# Tuning a helical minibinder against an ASCH domain protein

The target was an ASCH domain-containing protein from a Chitinophagaceae bacterium: MDGINIFMPGQRWQYDTRDGEEQSTLTVLTIDELEDDAIIHIRVDGLIIPGTRSLEHLPFSADALMASVTEFDKHLDQIPAFTEGYTAWKQAFDSGKGGYWKQPVKTVIAFIAARLQTQQSQSGV

The starting binder had 65 residues: MSEKEKRLEEMKEEAKKAAEFIKDEEKLFWELLSIMAPYAEDEEELDELTEIIYELVEEIFEARR

A model of the two together, with the target as the first chain:
Amino acid sequence: MDGINIFMPGQRWQYDTRDGEEQSTLTVLTIDELEDDAIIHIRVDGLIIPGTRSLEHLPFSADALMASVTEFDKHLDQIPAFTEGYTAWKQAFDSGKGGYWKQPVKTVIAFIAARLQTQQSQSGV
Amino acid sequence: MSEKEKRLEEMKEEAKKAAEFIKDEEKLFWELLSIMAPYAEDEEELDELTEIIYELVEEIFEARR
């Protein structure tokens, strides 16, 4: 049996954010239990990334998420929709091709933001 | 087939599968980063994966037009 996991779908947490994103929160969407691990799927809101304010689905190890959160905020009555990204991730993971992030949340967000800015610059007018 | 070519072919297949569920180009890009980049061991590998993912996403959306 997996160890005790404090995360449950619907929980919104404060976390160690990037500078300037102190109002950003993360919300637990769903959890995939593995034999020796758990994958916690989250969305992150309140981001300052040109063109996007949210990352709607990110898969994290339970350890990485635990190391990132600072304070529980509230339990949401309705979990935001995540089917689009989660389904894409799940089919890759079930075929042995996908993974999940093991770095702190803010580190992953910084990585994604930098690459989104590069993509937007190449795709812009 | 080299390991690099095999990996690229696998990435193309995974990108096409993900694109069946994700219609927004930006969302496809960062979702593929979440799928593929966590196995990268250093910044150089992350950058290589990112460039490949960018090209794959562009190809997919060009084909949709």

The site combined a hydrophobic patch (target Pro59, Trp101, Phe111, Leu116), a helix around Ala88 and a loop through Gly98 and Gly99. Target His57, Lys97 and Arg115 offered polar partners. The binder's second helix lay across the middle, flanked by the other two.

All structures and outcomes here were computed, and none was measured.

## Design 1: E14V, E26Q, S34N

With E14V, E26Q and S34N, predicted affinity rose. On the binder's central helix, Asn34 kept serine's hydrogen bond to target Trp101 and added one to the backbone of target His57, plausibly because an amide reaches farther. Binder Val14 still touched target Lys97, while Gln26 lost the hydrogen bond to target Gln120. None of the changes was tested alone, and all three were carried forward.

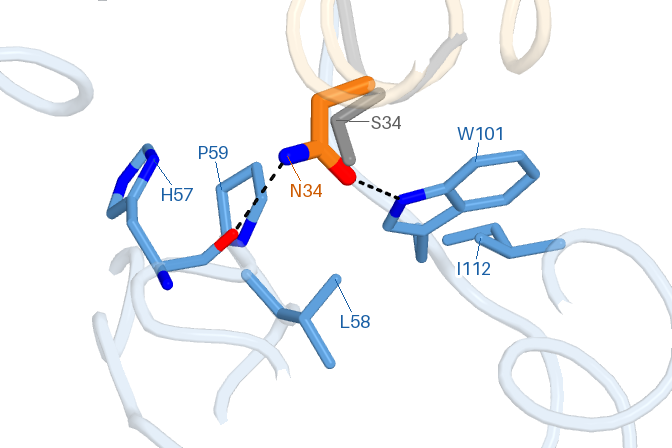
S34N near target His57, Pro59 and Trp101, with the old side chain gray, the new one orange and target residues blue. Each close-up shows one of several predicted models, with close polar atoms joined by dashes; the description keeps to bonds found in a majority of the models.

## Design 2: F21K, F29L, A37V

The F21K, F29L and A37V variant was predicted to bind more weakly than design 1. In the binder's loop, Lys21 gained a hydrogen bond to target Gln91. Binder Leu29 exchanged target Arg115 for Gln119, and Val37 kept alanine's partners. Losing two aromatic rings may have cost more than the new bond returned.

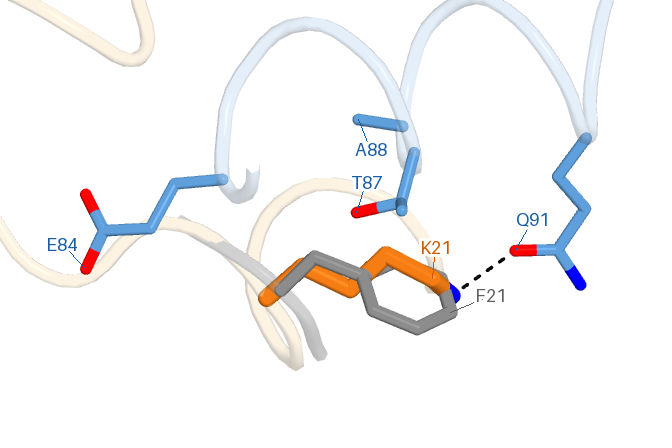
F21K beside target Thr87, Ala88 and Gln91.

## Design 3: E31F, D47L

Together, E31F and D47L were predicted to impair binding severely. Binder Glu31 had hydrogen-bonded to target His57, and Asp47 had formed a salt bridge with target Arg115. Hydrophobic replacements can do neither, which may explain the result, but the binder could not be placed reliably enough to read new contacts.

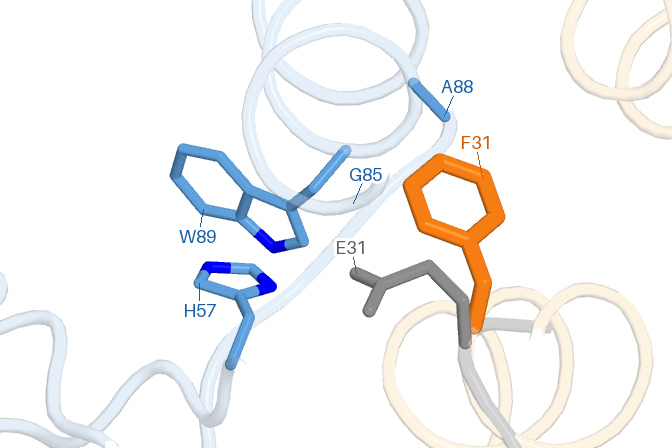
E31F laid onto the earlier design's pose, near target His57, Gly85 and Trp89.

## Design 4: M36L, Y54E

M36L and Y54E left predicted affinity about the same. Binder Leu36 only grazed target Lys97. On the binder's third helix, Glu54 stayed against target Gln119 but lost tyrosine's hydrogen bonds to the target backbone, suggesting that these mattered little here. Design 1 remained the best design so far.

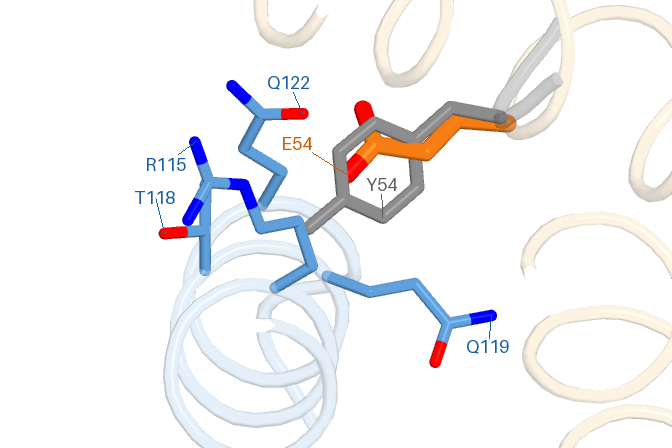
Y54E near target Arg115, Gln119 and Gln122.

## Design 5: Y39E, T50M

With Y39E and T50M, the binder was predicted to bind much more tightly. Its Glu39 gave up a hydrogen bond to the backbone of target Gly98 but rested against both Gly98 and Gly99. Binder Met50, like threonine, touched target Arg115, perhaps covering its aliphatic stem better.

On the first helix, binder Val14 reached target Ala92, and Ala18 gained a backbone hydrogen bond to target Gln91. Either change could have been responsible. Both were kept, making this the best design so far.

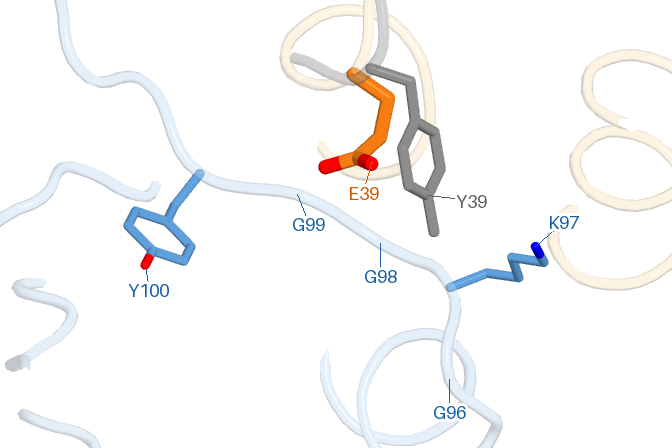
Y39E beside target Gly98, Gly99 and Tyr100.

## Design 6: A18S, K27E, F29L

Combining A18S, K27E and F29L gave a design that badly underperformed design 5 in silico. Binder Glu27 sat near target Glu84, where like charges probably repelled. Binder Ser18 hydrogen-bonded to the backbone of target Ala92 in place of the bond to Gln91, and the smaller Leu29 scarcely reached target Leu116.

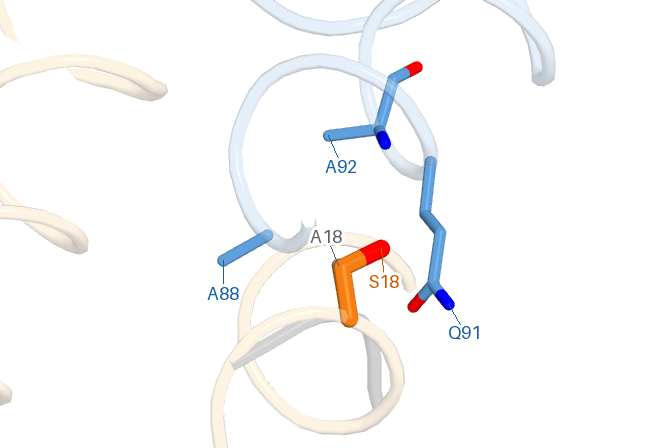
A18S against target Ala88, Gln91 and Ala92.

## Design 7: Q26T, E43Q, D47K

Predicted affinity fell sharply with Q26T, E43Q and D47K. Binder Glu43 and Asp47 had both paired with target Arg115, and neither replacement held a lasting contact. Neutralizing one acid and reversing the other's charge probably removed an anchor, while binder Thr26 offered only glancing contacts.

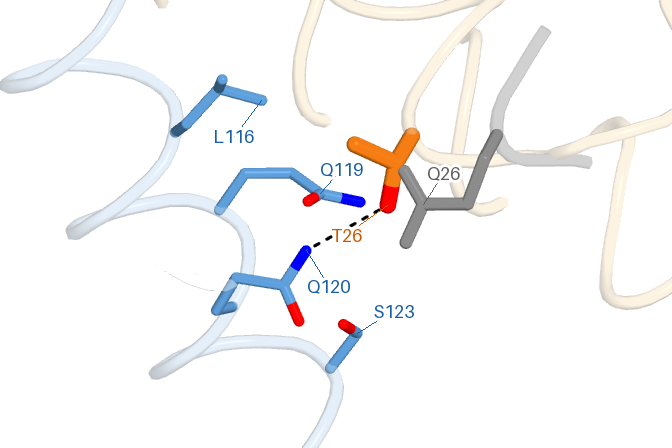
Q26T near target Leu116, Gln119 and Gln120.

## Design 8: E10W, E31F, P38W

E10W, E31F and P38W were predicted to impair binding greatly. They removed the binder's salt bridge to target Lys97, a hydrogen bond to target His57 and proline's fit against target Gly99, Tyr100 and Trp101. The binder adopted another pose, with its Phe31 against target Ile6 and Trp13, suggesting that the original site could not accommodate these bulky rings together.

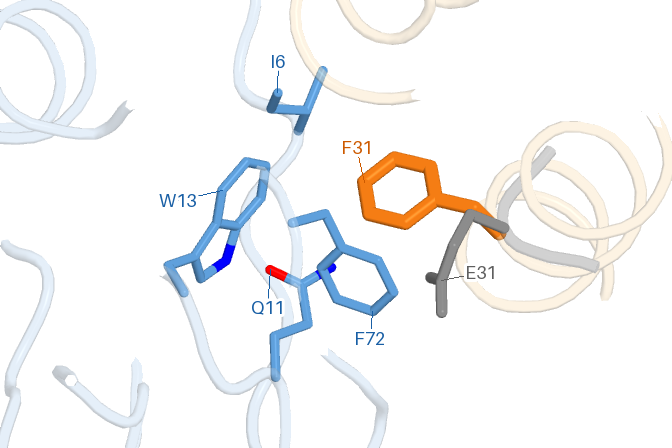
E31F with the old binder laid onto the new pose, near target Ile6, Gln11, Trp13 and Phe72.

## Design 9: V14E, F29L

A binder carrying V14E and F29L was predicted to bind much more weakly. Its restored Glu14 hydrogen-bonded to target Ser95 but left Ala92, whose methyl group seems better suited to valine. Binder Leu29 lost hold of target Leu116, so either change could have contributed.

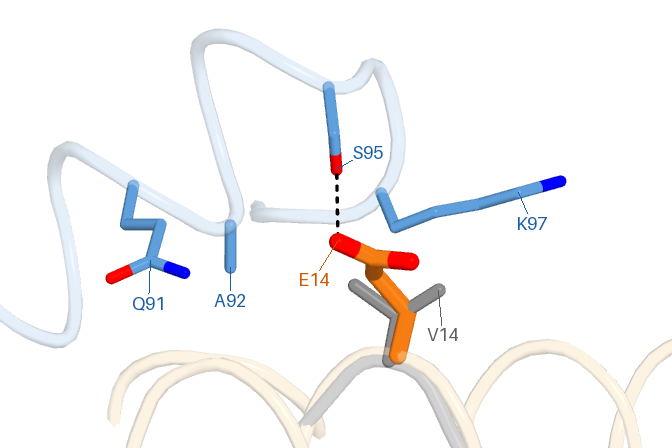
V14E near target Ala92, Ser95 and Lys97.

## Design 10: M11A, V14E

Predicted affinity also fell steeply with M11A and V14E. Binder Met11 had only brushed target Lys97. Binder Glu14 again missed target Ala92, and Ala18 lost target Gln91. Two losses sharing V14E pointed toward a preference for valine, without isolating it.

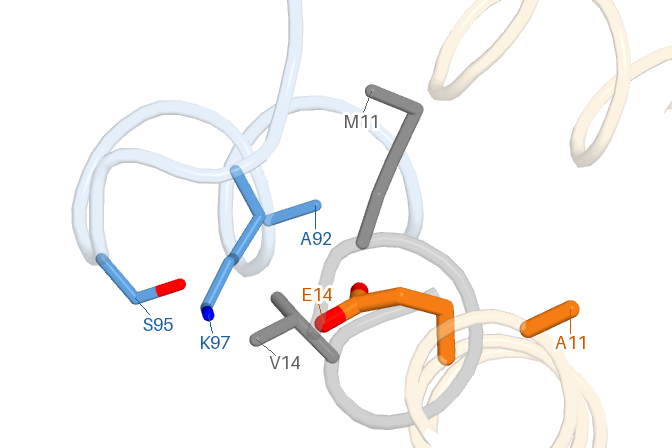
V14E and M11A beside target Ala92, Ser95 and Lys97.

## Design 11: W30A, N34S

The W30A and N34S variant underperformed in silico. Binder Trp30 had covered target Leu55, Ile112 and Leu116, a hydrophobic surface that alanine hardly reached. Binder Ser34 hydrogen-bonded to target Trp101 but lacked asparagine's bonds to target His57. Both losses plausibly contributed.

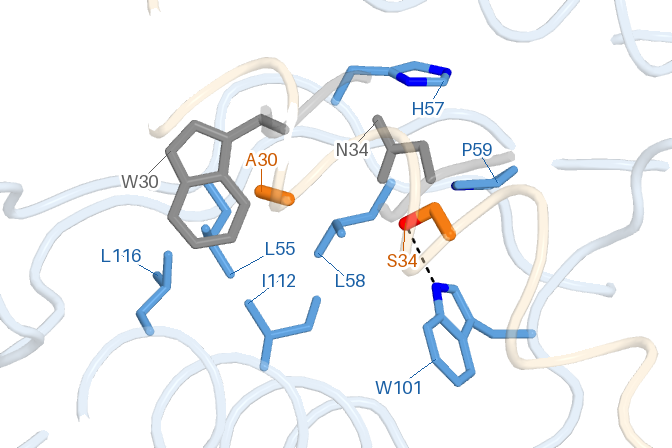
N34S and W30A near target Leu55, His57, Trp101 and Ile112.

## Design 12: W30F, E31L, P38E

With W30F, E31L and P38E, predicted affinity fell a long way. Binder Phe30 kept tryptophan's partners, but Leu31 left target His57 for Ala88 and Trp89. Binder Glu38 formed a salt bridge with target Lys102 while losing Tyr100 and Trp101. The pose shifted, and the new contacts apparently could not replace the old.

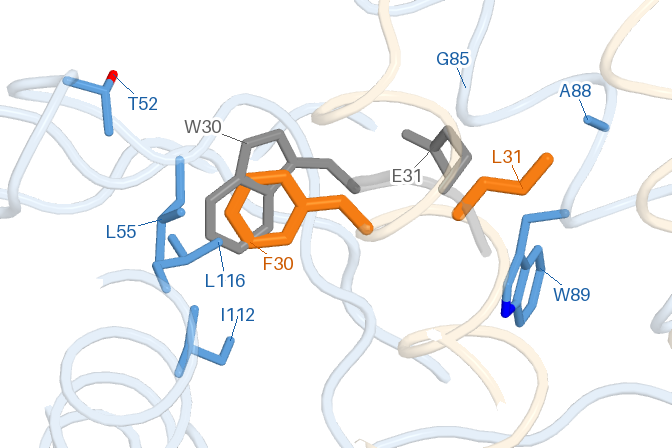
W30F and E31L among target Leu55, Ala88, Trp89 and Leu116.

## Design 13: Q26R, Y54E

Q26R and Y54E were predicted to impair binding substantially. Binder Arg26 gained a hydrogen bond to the backbone of target Pro50, and Glu54 touched target Gln119. Those local contacts did not explain the drop, though the binder's first helix lost contacts with target Gln91 and Ala92.

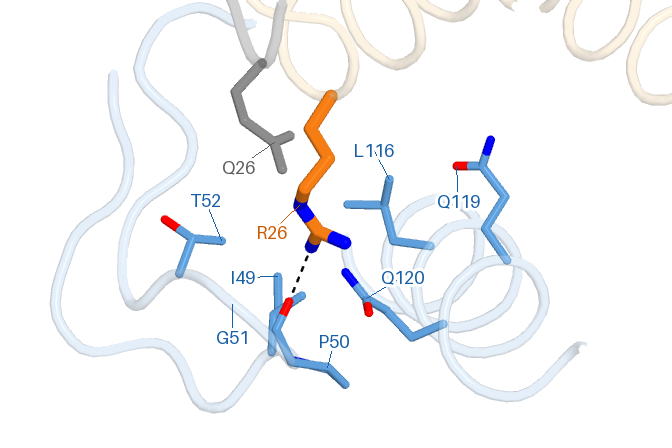
Q26R near target Pro50, Thr52 and Leu116.

## Design 14: Q26N, E39Q, D47E

The design with Q26N, E39Q and D47E was predicted to bind more weakly. In a shifted pose, binder Asn26 reached target Leu116, and Gln39 hydrogen-bonded to the backbone of target Lys97. Binder Glu47 lost the salt bridge to target Arg115 despite keeping its charge, so side-chain length may matter there.

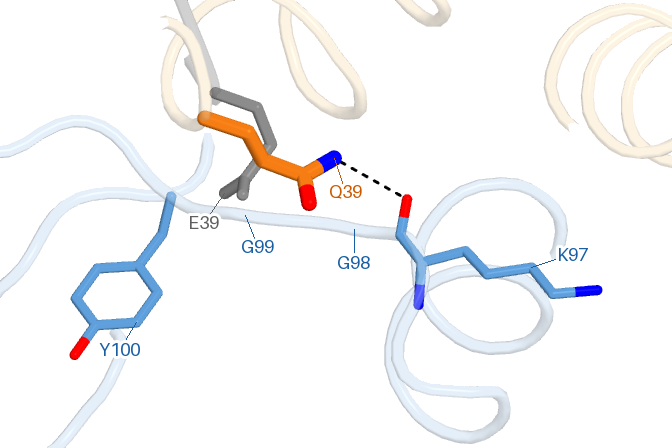
E39Q beside target Lys97, Gly98 and Gly99.

## Design 15: Q26N, E39V, F61M

This combination of Q26N, E39V and F61M underperformed by a wide margin in silico. Binder positions 26 and 61 made no lasting target contact before or after. Binder Val39 only skimmed target Gly99, perhaps because a short, branched side chain fits that loop poorly. First-helix contacts with target Gln91 and Ala92 disappeared again.

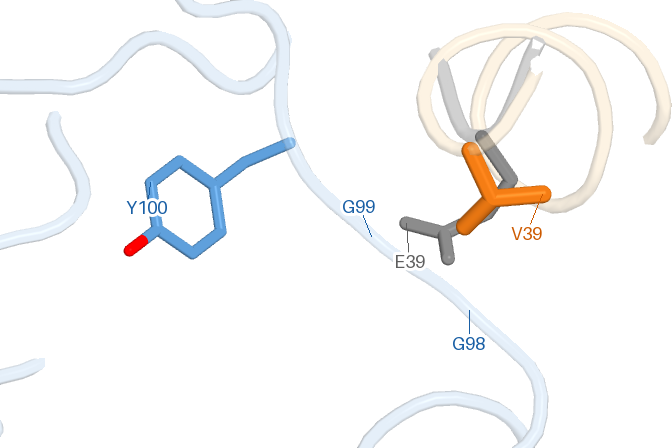
E39V near target Gly98, Gly99 and Tyr100.

## Design 16: E31L, E43K, L46Y

Predicted affinity fell drastically with E31L, E43K and L46Y. No reliable pose emerged, so the reasons remained tentative. Binder Leu31 could not replace glutamate's hydrogen bond to target His57, Lys43 would likely repel target Arg115, and Tyr46 might crowd target Phe111.

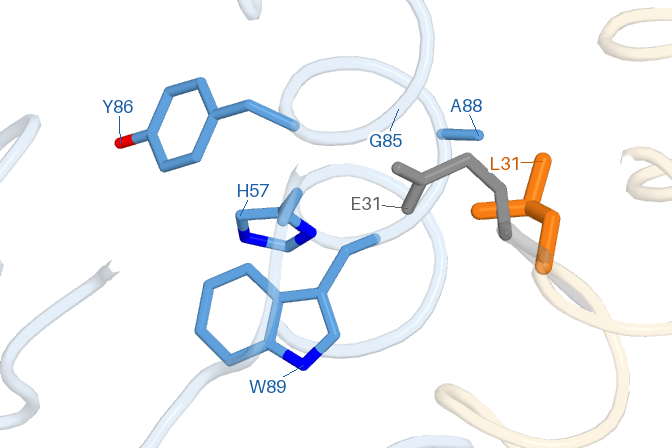
E31L near target His57, Gly85 and Trp89.

## What this target wants from a binder

Design 5 was the best overall. It carried E14V, E26Q, S34N, Y39E and T50M, and was predicted to bind much more tightly than the start.

Its sequence was: MSEKEKRLEEMKEVAKKAAEFIKDEQKLFWELLNIMAPEAEDEEELDELMEIIYELVEEIFEARR

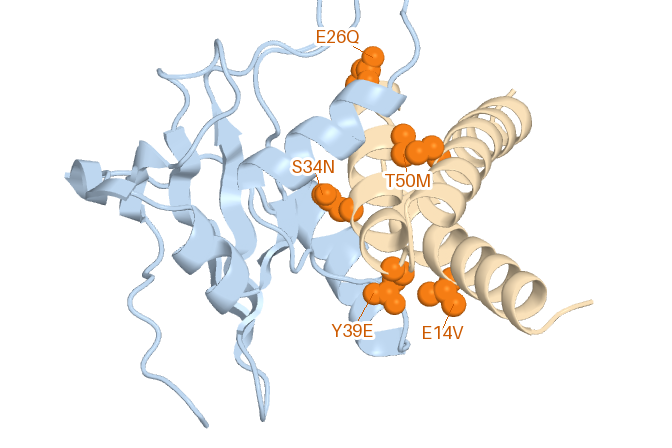
The final complex, with the target pale blue, the binder pale orange and side chains that differ from the start as orange spheres.

Because the changes came in groups, preferences at single positions are inferences. On the binder's central helix, the predictions favored hydrogen-bonding Glu31 and Asn34 at target His57, aromatic Phe29 and Trp30 around target Leu116, and compact Pro38 followed by Glu39 along the target's glycine loop. Binder Ile35, never varied, made a backbone hydrogen bond to target Gly99.

On the flanks, they favored small, nonpolar binder Val14 and Ala18 against target Ala92, Glu10 opposite target Lys97, and Phe21 on target Ala88. Target Arg115 was best met by the binder's acidic Glu43 and Asp47 together with hydrophobic Leu46 and Met50.

The predictions disfavored designs that made binder position 31 hydrophobic, shrank Phe29 or Trp30, replaced Pro38 or returned glutamate to position 14. They also went against an acid at binder position 27, near target Glu84, and against removing the acids facing target Arg115.